# Tuning a nanobody against a MoaD/ThiS family protein

A methionine on a helix, with two lysines close by, is the landmark of this site on a bacterial MoaD/ThiS family protein. The binder was a nanobody. All structures and binding effects below came from computer prediction, and none was measured at the bench.

Target: MHDGSKTIRVTVRLFTGLDKDVGEVGQNPRDGITLNLPKGTRLRKLTKMLDLPDRYSLAYFVNGKQVGLLRKLRDGDEVACLRPSAGG

Starting nanobody: QVQLVESGGGLAKPGGSLRLSCVATGTLSRVLLKGWYRQAPGKDRELVAEIFRSGSKNYADSVKGRFTISRDDAKNAVYLQMSDLKSEDTAVYYCNILDLYRKGSGYDSVLYWGQGTRVTVSS

Numbering is sequential along each chain rather than by an antibody scheme. Initially, the nanobody's Leu33, Phe52 and Leu98 lay against the target's Met49, while CDR3 paired with the target strand around Thr34. Each step mutated the working design, meaning the best nanobody so far.

## Step 1: N58D and S105G

With these mutations engineered in, the target was predicted to find the nanobody a tighter partner. In CDR2, Asn58 had no steady contact, whereas Asp58 formed a salt bridge with target Lys48, a plausible source of the gain. In CDR3, Gly105 replaced serine's hydrogen bond to target Asp31 with a backbone one. This became the working design.

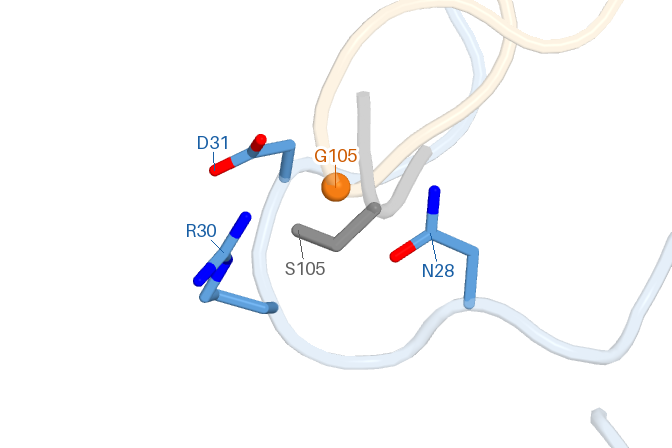
S105G near target Asn28, Arg30 and Asp31, with the old side chain gray, the new orange and target residues blue. Dashes in these pictures mark polar contacts in a single prediction; only those that persist from model to model count as bonds in the text.

## Step 2: R30V, S109H and L111V

Of the working design and this variant, the better predicted binder was the working design. Val30 in CDR1 gained packing on target Val22. In CDR3, however, His109 lost serine's backbone pairing with target Thr34, and the shorter Val111 no longer reached target Pro38, probably loosening the loop.

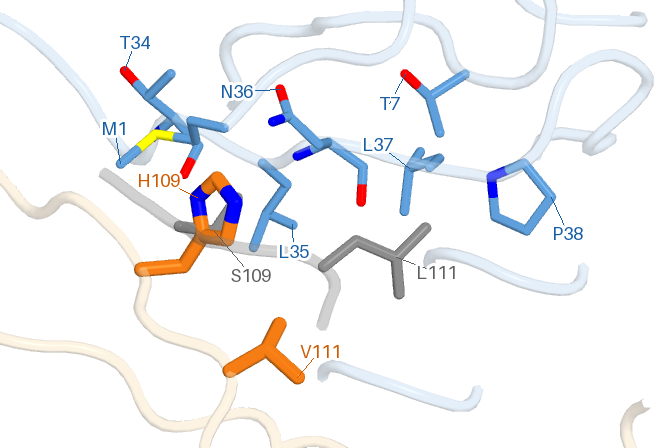
S109H and L111V beside target Thr34 through Pro38.

## Step 3: F52W and Y107G

Relative to the working design, this pair was predicted to strongly disfavor complex formation. No reliable pose emerged. Phe52 had rested on the target's Lys45, Lys48 and Met49, and Tyr107 on its Val25 and Ile33. Tryptophan may have crowded the helix, while glycine removed a ring and added flexibility.

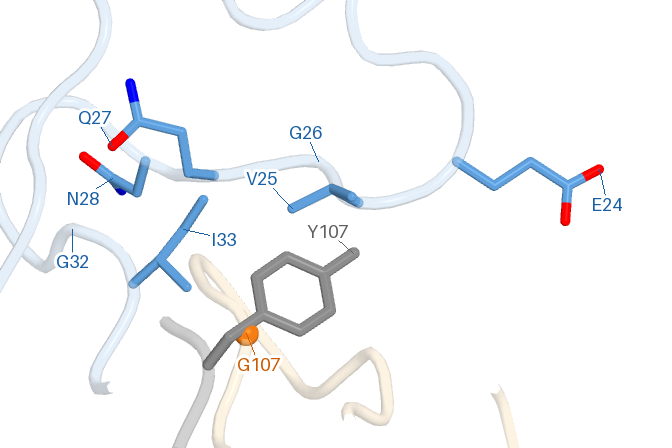
Y107G near target Glu24, Val25, Gly32 and Ile33.

## Step 4: Y107W and S109F

These mutations yielded a nanobody expected to grip far less firmly. The model could not place it with confidence. Both original residues had paired with target Thr34's backbone, and larger rings may not fit where the chains run so close.

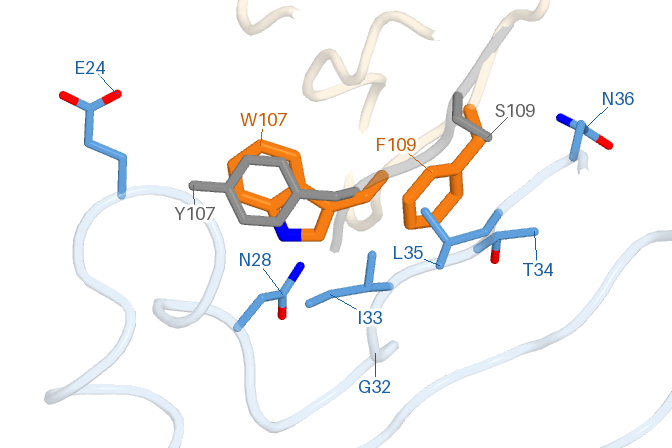
Y107W and S109F, laid onto the earlier design's pose, near target Gly32 through Asn36.

## Step 5: R30I, F52Q and L111R

This trio seemed to diminish predicted affinity sharply, leaving no trustworthy pose. Arg30 had only grazed target Val25. The likelier costs were polar side chains replacing Phe52 on the target helix and Leu111 on target Pro38.

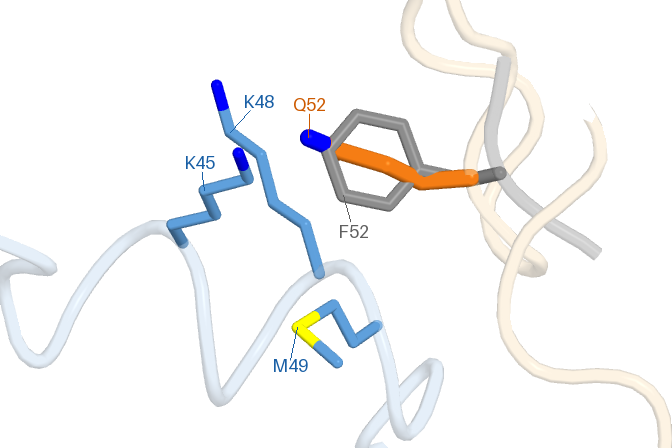
F52Q facing target Lys45, Lys48 and Met49.

## Step 6: F52E, S56D and L111R

With these built in, the target was expected to find a much looser partner. Docking was again uncertain. Ser56 had just brushed target Lys48, and acids near lysines look attractive, but they apparently could not offset losing the greasy surfaces of Phe52 and Leu111.

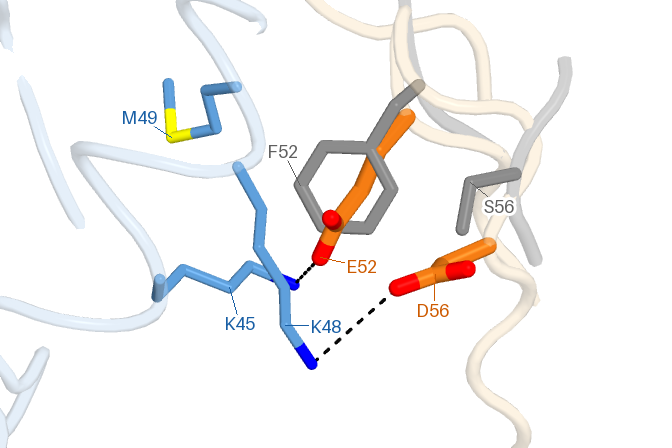
F52E and S56D by target Lys45, Lys48 and Met49.

## Step 7: L33V, R53G and D58E

Between this variant and the working design, the prediction favored the working design. Yet Val33 packed on target Met49, which leucine had only skimmed, and Glu58 bridged target Arg44 as well as Lys48. Position 53 made no steady contact either way. The contacts did not explain the loss.

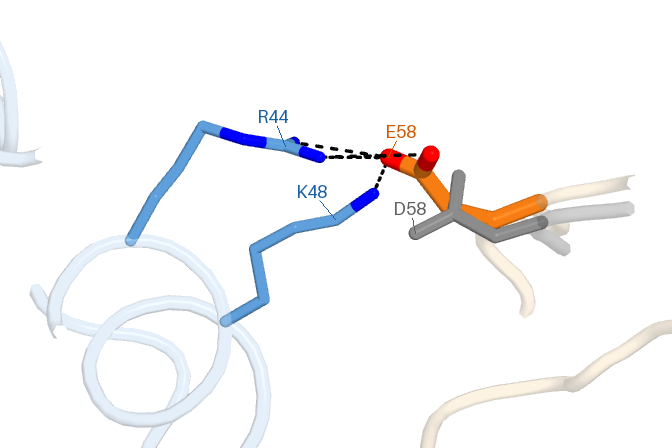
D58E with target Arg44 and Lys48.

## Step 8: F52P and D108S

Against the working design, these mutations appeared to heavily disfavor the modelled complex. No dependable pose remained. Proline removed the ring from the target helix and may have distorted CDR2, while serine lacked the charge behind Asp108's salt bridge to target Arg9.

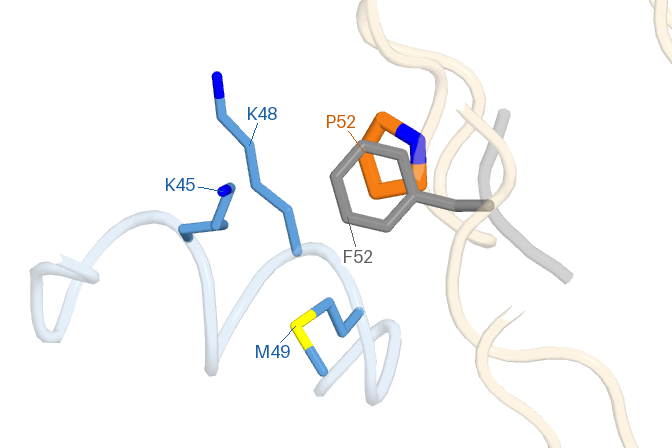
F52P opposite target Lys45, Lys48 and Met49.

## Step 9: E50Y, L98M and S109N

This set gave a nanobody with a weaker predicted grip. Met98 still touched target Met49, but Tyr50 gave up glutamate's salt bridge to target Lys45. Asn109 kept the strand pairing with a thinner hydrogen-bond network. Those polar losses probably outweighed new CDR2 contacts nearby.

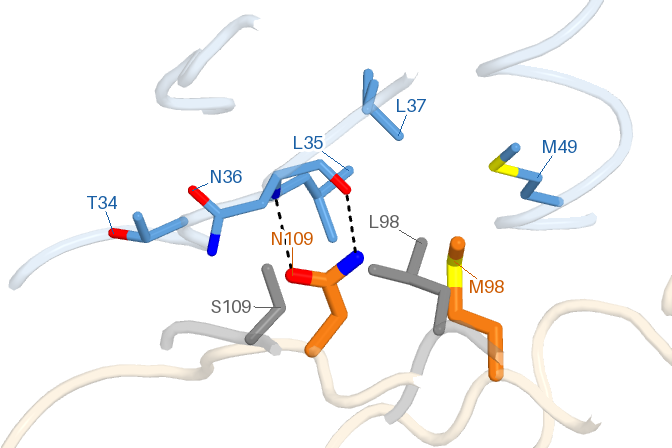
S109N and L98M near target Thr34 through Leu37 and Met49.

## Step 10: R30Y, D58N and G105S

These mutations seemed to lower computed affinity. Tyr30 packed on the target's Gly23 and Glu24, and Ser105 bonded to its Arg30 and Asp31. Asn58, though, lost the bridge to target Lys48, consistent with that charge having helped in step 1.

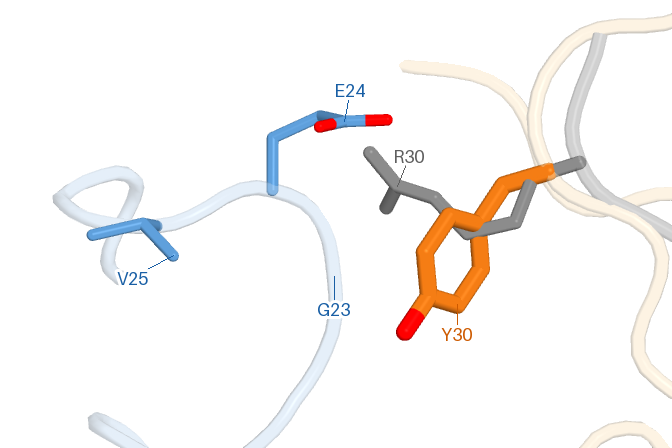
R30Y beside target Gly23, Glu24 and Val25.

## Step 11: R30E, L32M and G105E

Given this variant, the target was predicted to find a far looser partner. Glu30 and Met32 firmed up light contacts with target Val25 and Leu50, respectively. Glu105 lay against target Asp31, where glycine had offered only backbone, so repulsion between acids may have contributed.

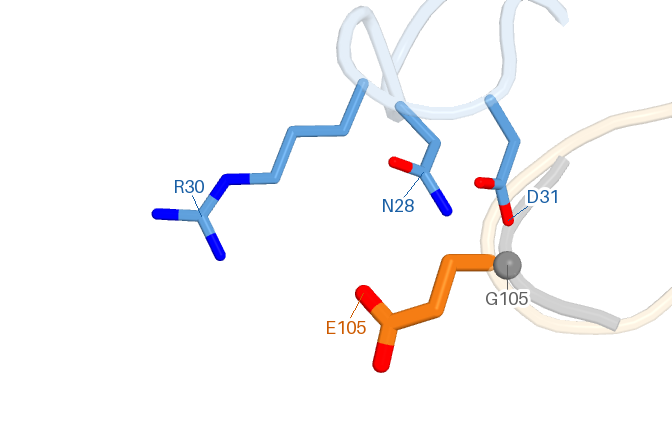
G105E near target Asn28, Arg30 and Asp31.

## Step 12: K34E, L98N and G105H

Of the two designs, the variant was the better predicted binder. Asn98 kept leucine's packing on target Met49 and added a hydrogen bond to target Asn36's backbone. His105 packed on target Asp31 and bonded to target Arg30, without bringing a negative charge. Position 34 had no steady contact before or after. Credit could not be divided, and all three mutations joined the working design.

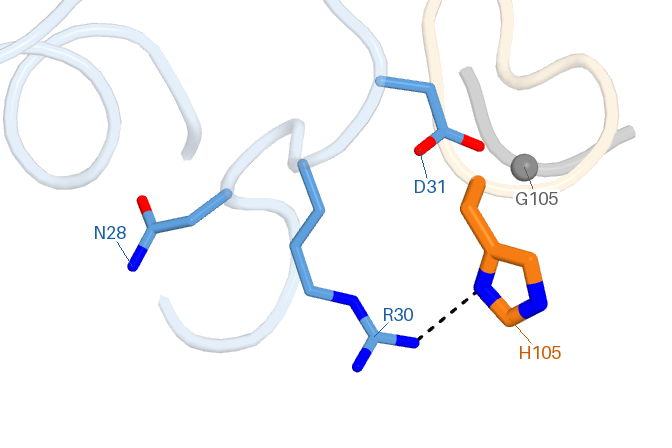
G105H near target Asn28, Arg30 and Asp31.

## Step 13: R30Y, D58Y and N98S

Relative to the new working design, these were predicted to greatly disfavor binding. Tyr30 lost arginine's hydrogen bond to target Val22's backbone, and Tyr58 lost the bridge to target Lys48. Ser98, probably too short, dropped the bond to target Asn36 and hardly reached target Met49.

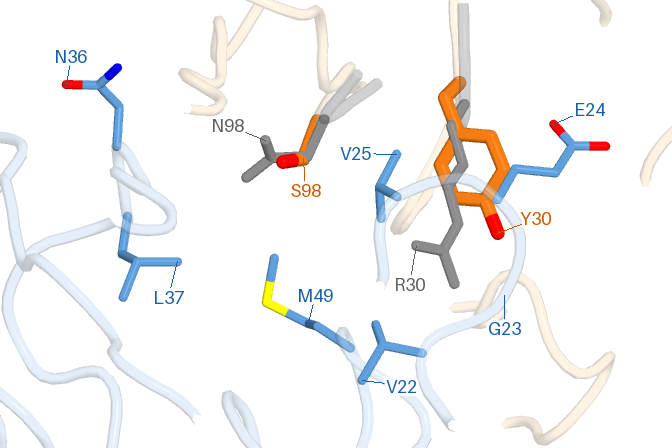
R30Y and N98S with target Val22 through Val25, Asn36 and Met49.

## Step 14: L33V, K57I and V110T

These mutations yielded a nanobody expected to grip more firmly, and it became the working design. Val33 packed on target Met49 as leucine had, and positions 57 and 110 made no steady contact. The gains lay nearby: Ser56 bonded to target Lys48, and Asp58 also bridged target Arg44. Removing Lys57 may have suited this positive patch. L33V had also appeared in step 7, so its own effect stayed unclear.

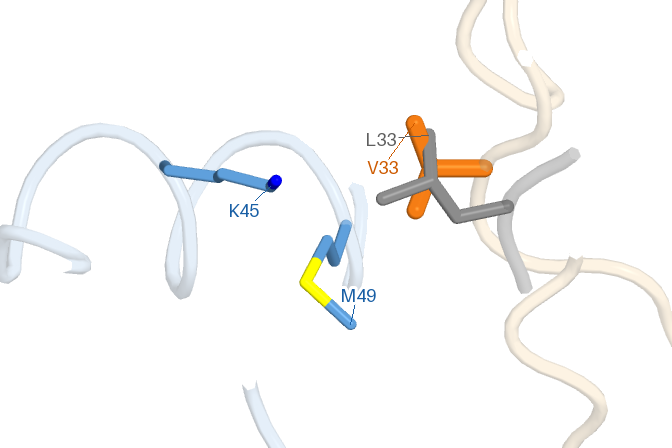
L33V beside target Lys45 and Met49.

## Step 15: F52P, H105N and Y107T

This combination seemed to cut predicted affinity severely, with no credible pose. It removed the rings that had rested on the target's helix (Phe52), its Arg30 and Asp31 (His105), and its Pro29 and Ile33 (Tyr107).

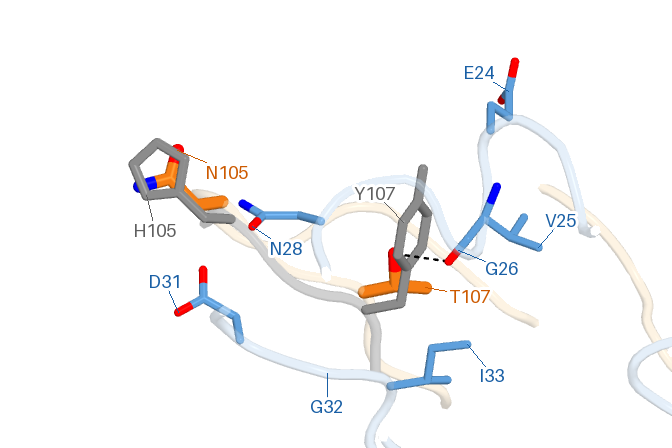
Y107T and H105N near target Glu24, Asp31, Gly32 and Ile33.

## Step 16: F52S, Y107P and D108N

With these engineered in, the target was expected to find a far weaker partner. Ser52 merely grazed target Lys48, abandoning the ring's packing. Pro107 still paired with target Thr34 but, lacking a backbone NH, lost the pairing with target Gly32. Asn108 touched target Thr34 without aspartate's hydrogen bond.

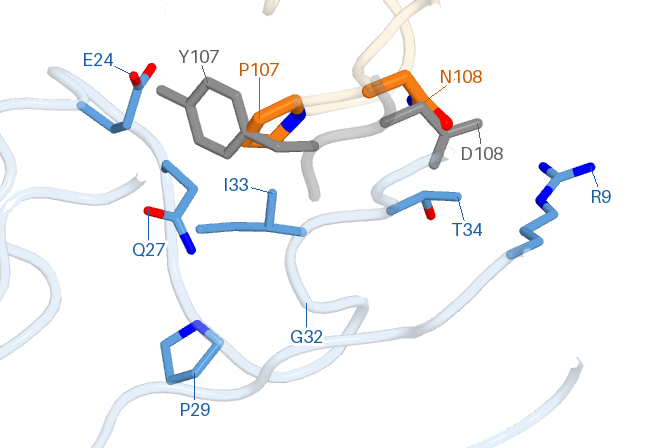
Y107P and D108N near target Pro29, Gly32, Ile33 and Thr34.

## Step 17: V33G, F52Y and H105G

Of this variant and the working design, the latter was predicted to bind better. Tyr52 preserved phenylalanine's helix contacts. Gly33 lost touch with target Met49, and Gly105 kept only backbone bonds to target Arg30 and Asp31, so the missing side chains were the likelier cause.

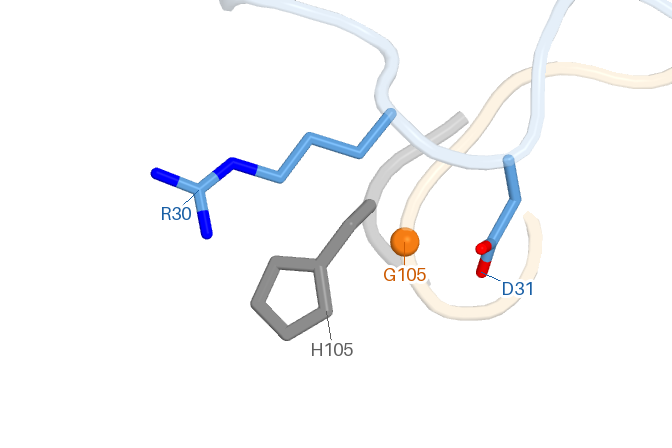
H105G beside target Arg30 and Asp31.

## The resulting nanobody

The best design came from step 14 and carried L33V, K34E, K57I, N58D, L98N, S105H and V110T. It was predicted to bind far better than the start, with a confidently modelled interface.

Final sequence: QVQLVESGGGLAKPGGSLRLSCVATGTLSRVLVEGWYRQAPGKDRELVAEIFRSGSIDYADSVKGRFTISRDDAKNAVYLQMSDLKSEDTAVYYCNINDLYRKGHGYDSTLYWGQGTRVTVSS

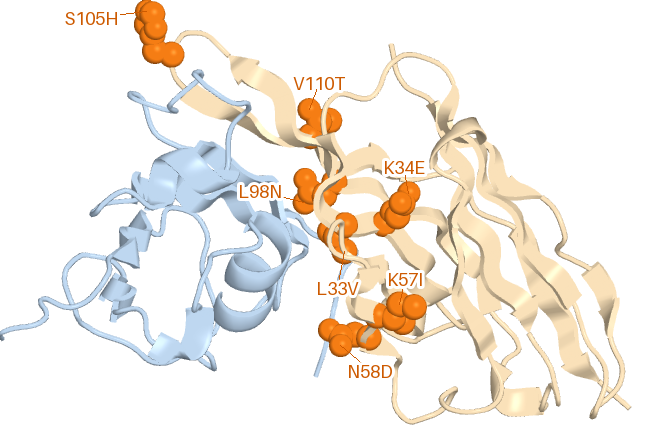
The final complex, with the target pale blue, the nanobody pale orange and side chains that differ from the start as orange spheres.

## What this target wants

Mutations always came in groups, so these preferences are inferences. On the helix, the predictions favored surrounding target Met49 with the nanobody's Phe52, an aliphatic residue at 33, and Asn98, which could both pack and hydrogen-bond. They also favored acids facing the basic residues: Glu50 for target Lys45, and Asp58 for target Arg44 and Lys48.

Along the strand and adjoining loop, they favored CDR3 backbone pairing, with Tyr107 on target Ile33, a small polar Ser109, Leu111 on target Pro38, and His105 against target Arg30 and Asp31.

The predictions argued against losing the six-membered ring at 52, replacing Tyr107, enlarging Ser109, neutralizing the helix-facing acids, or placing an acid at 105 beside target Asp31.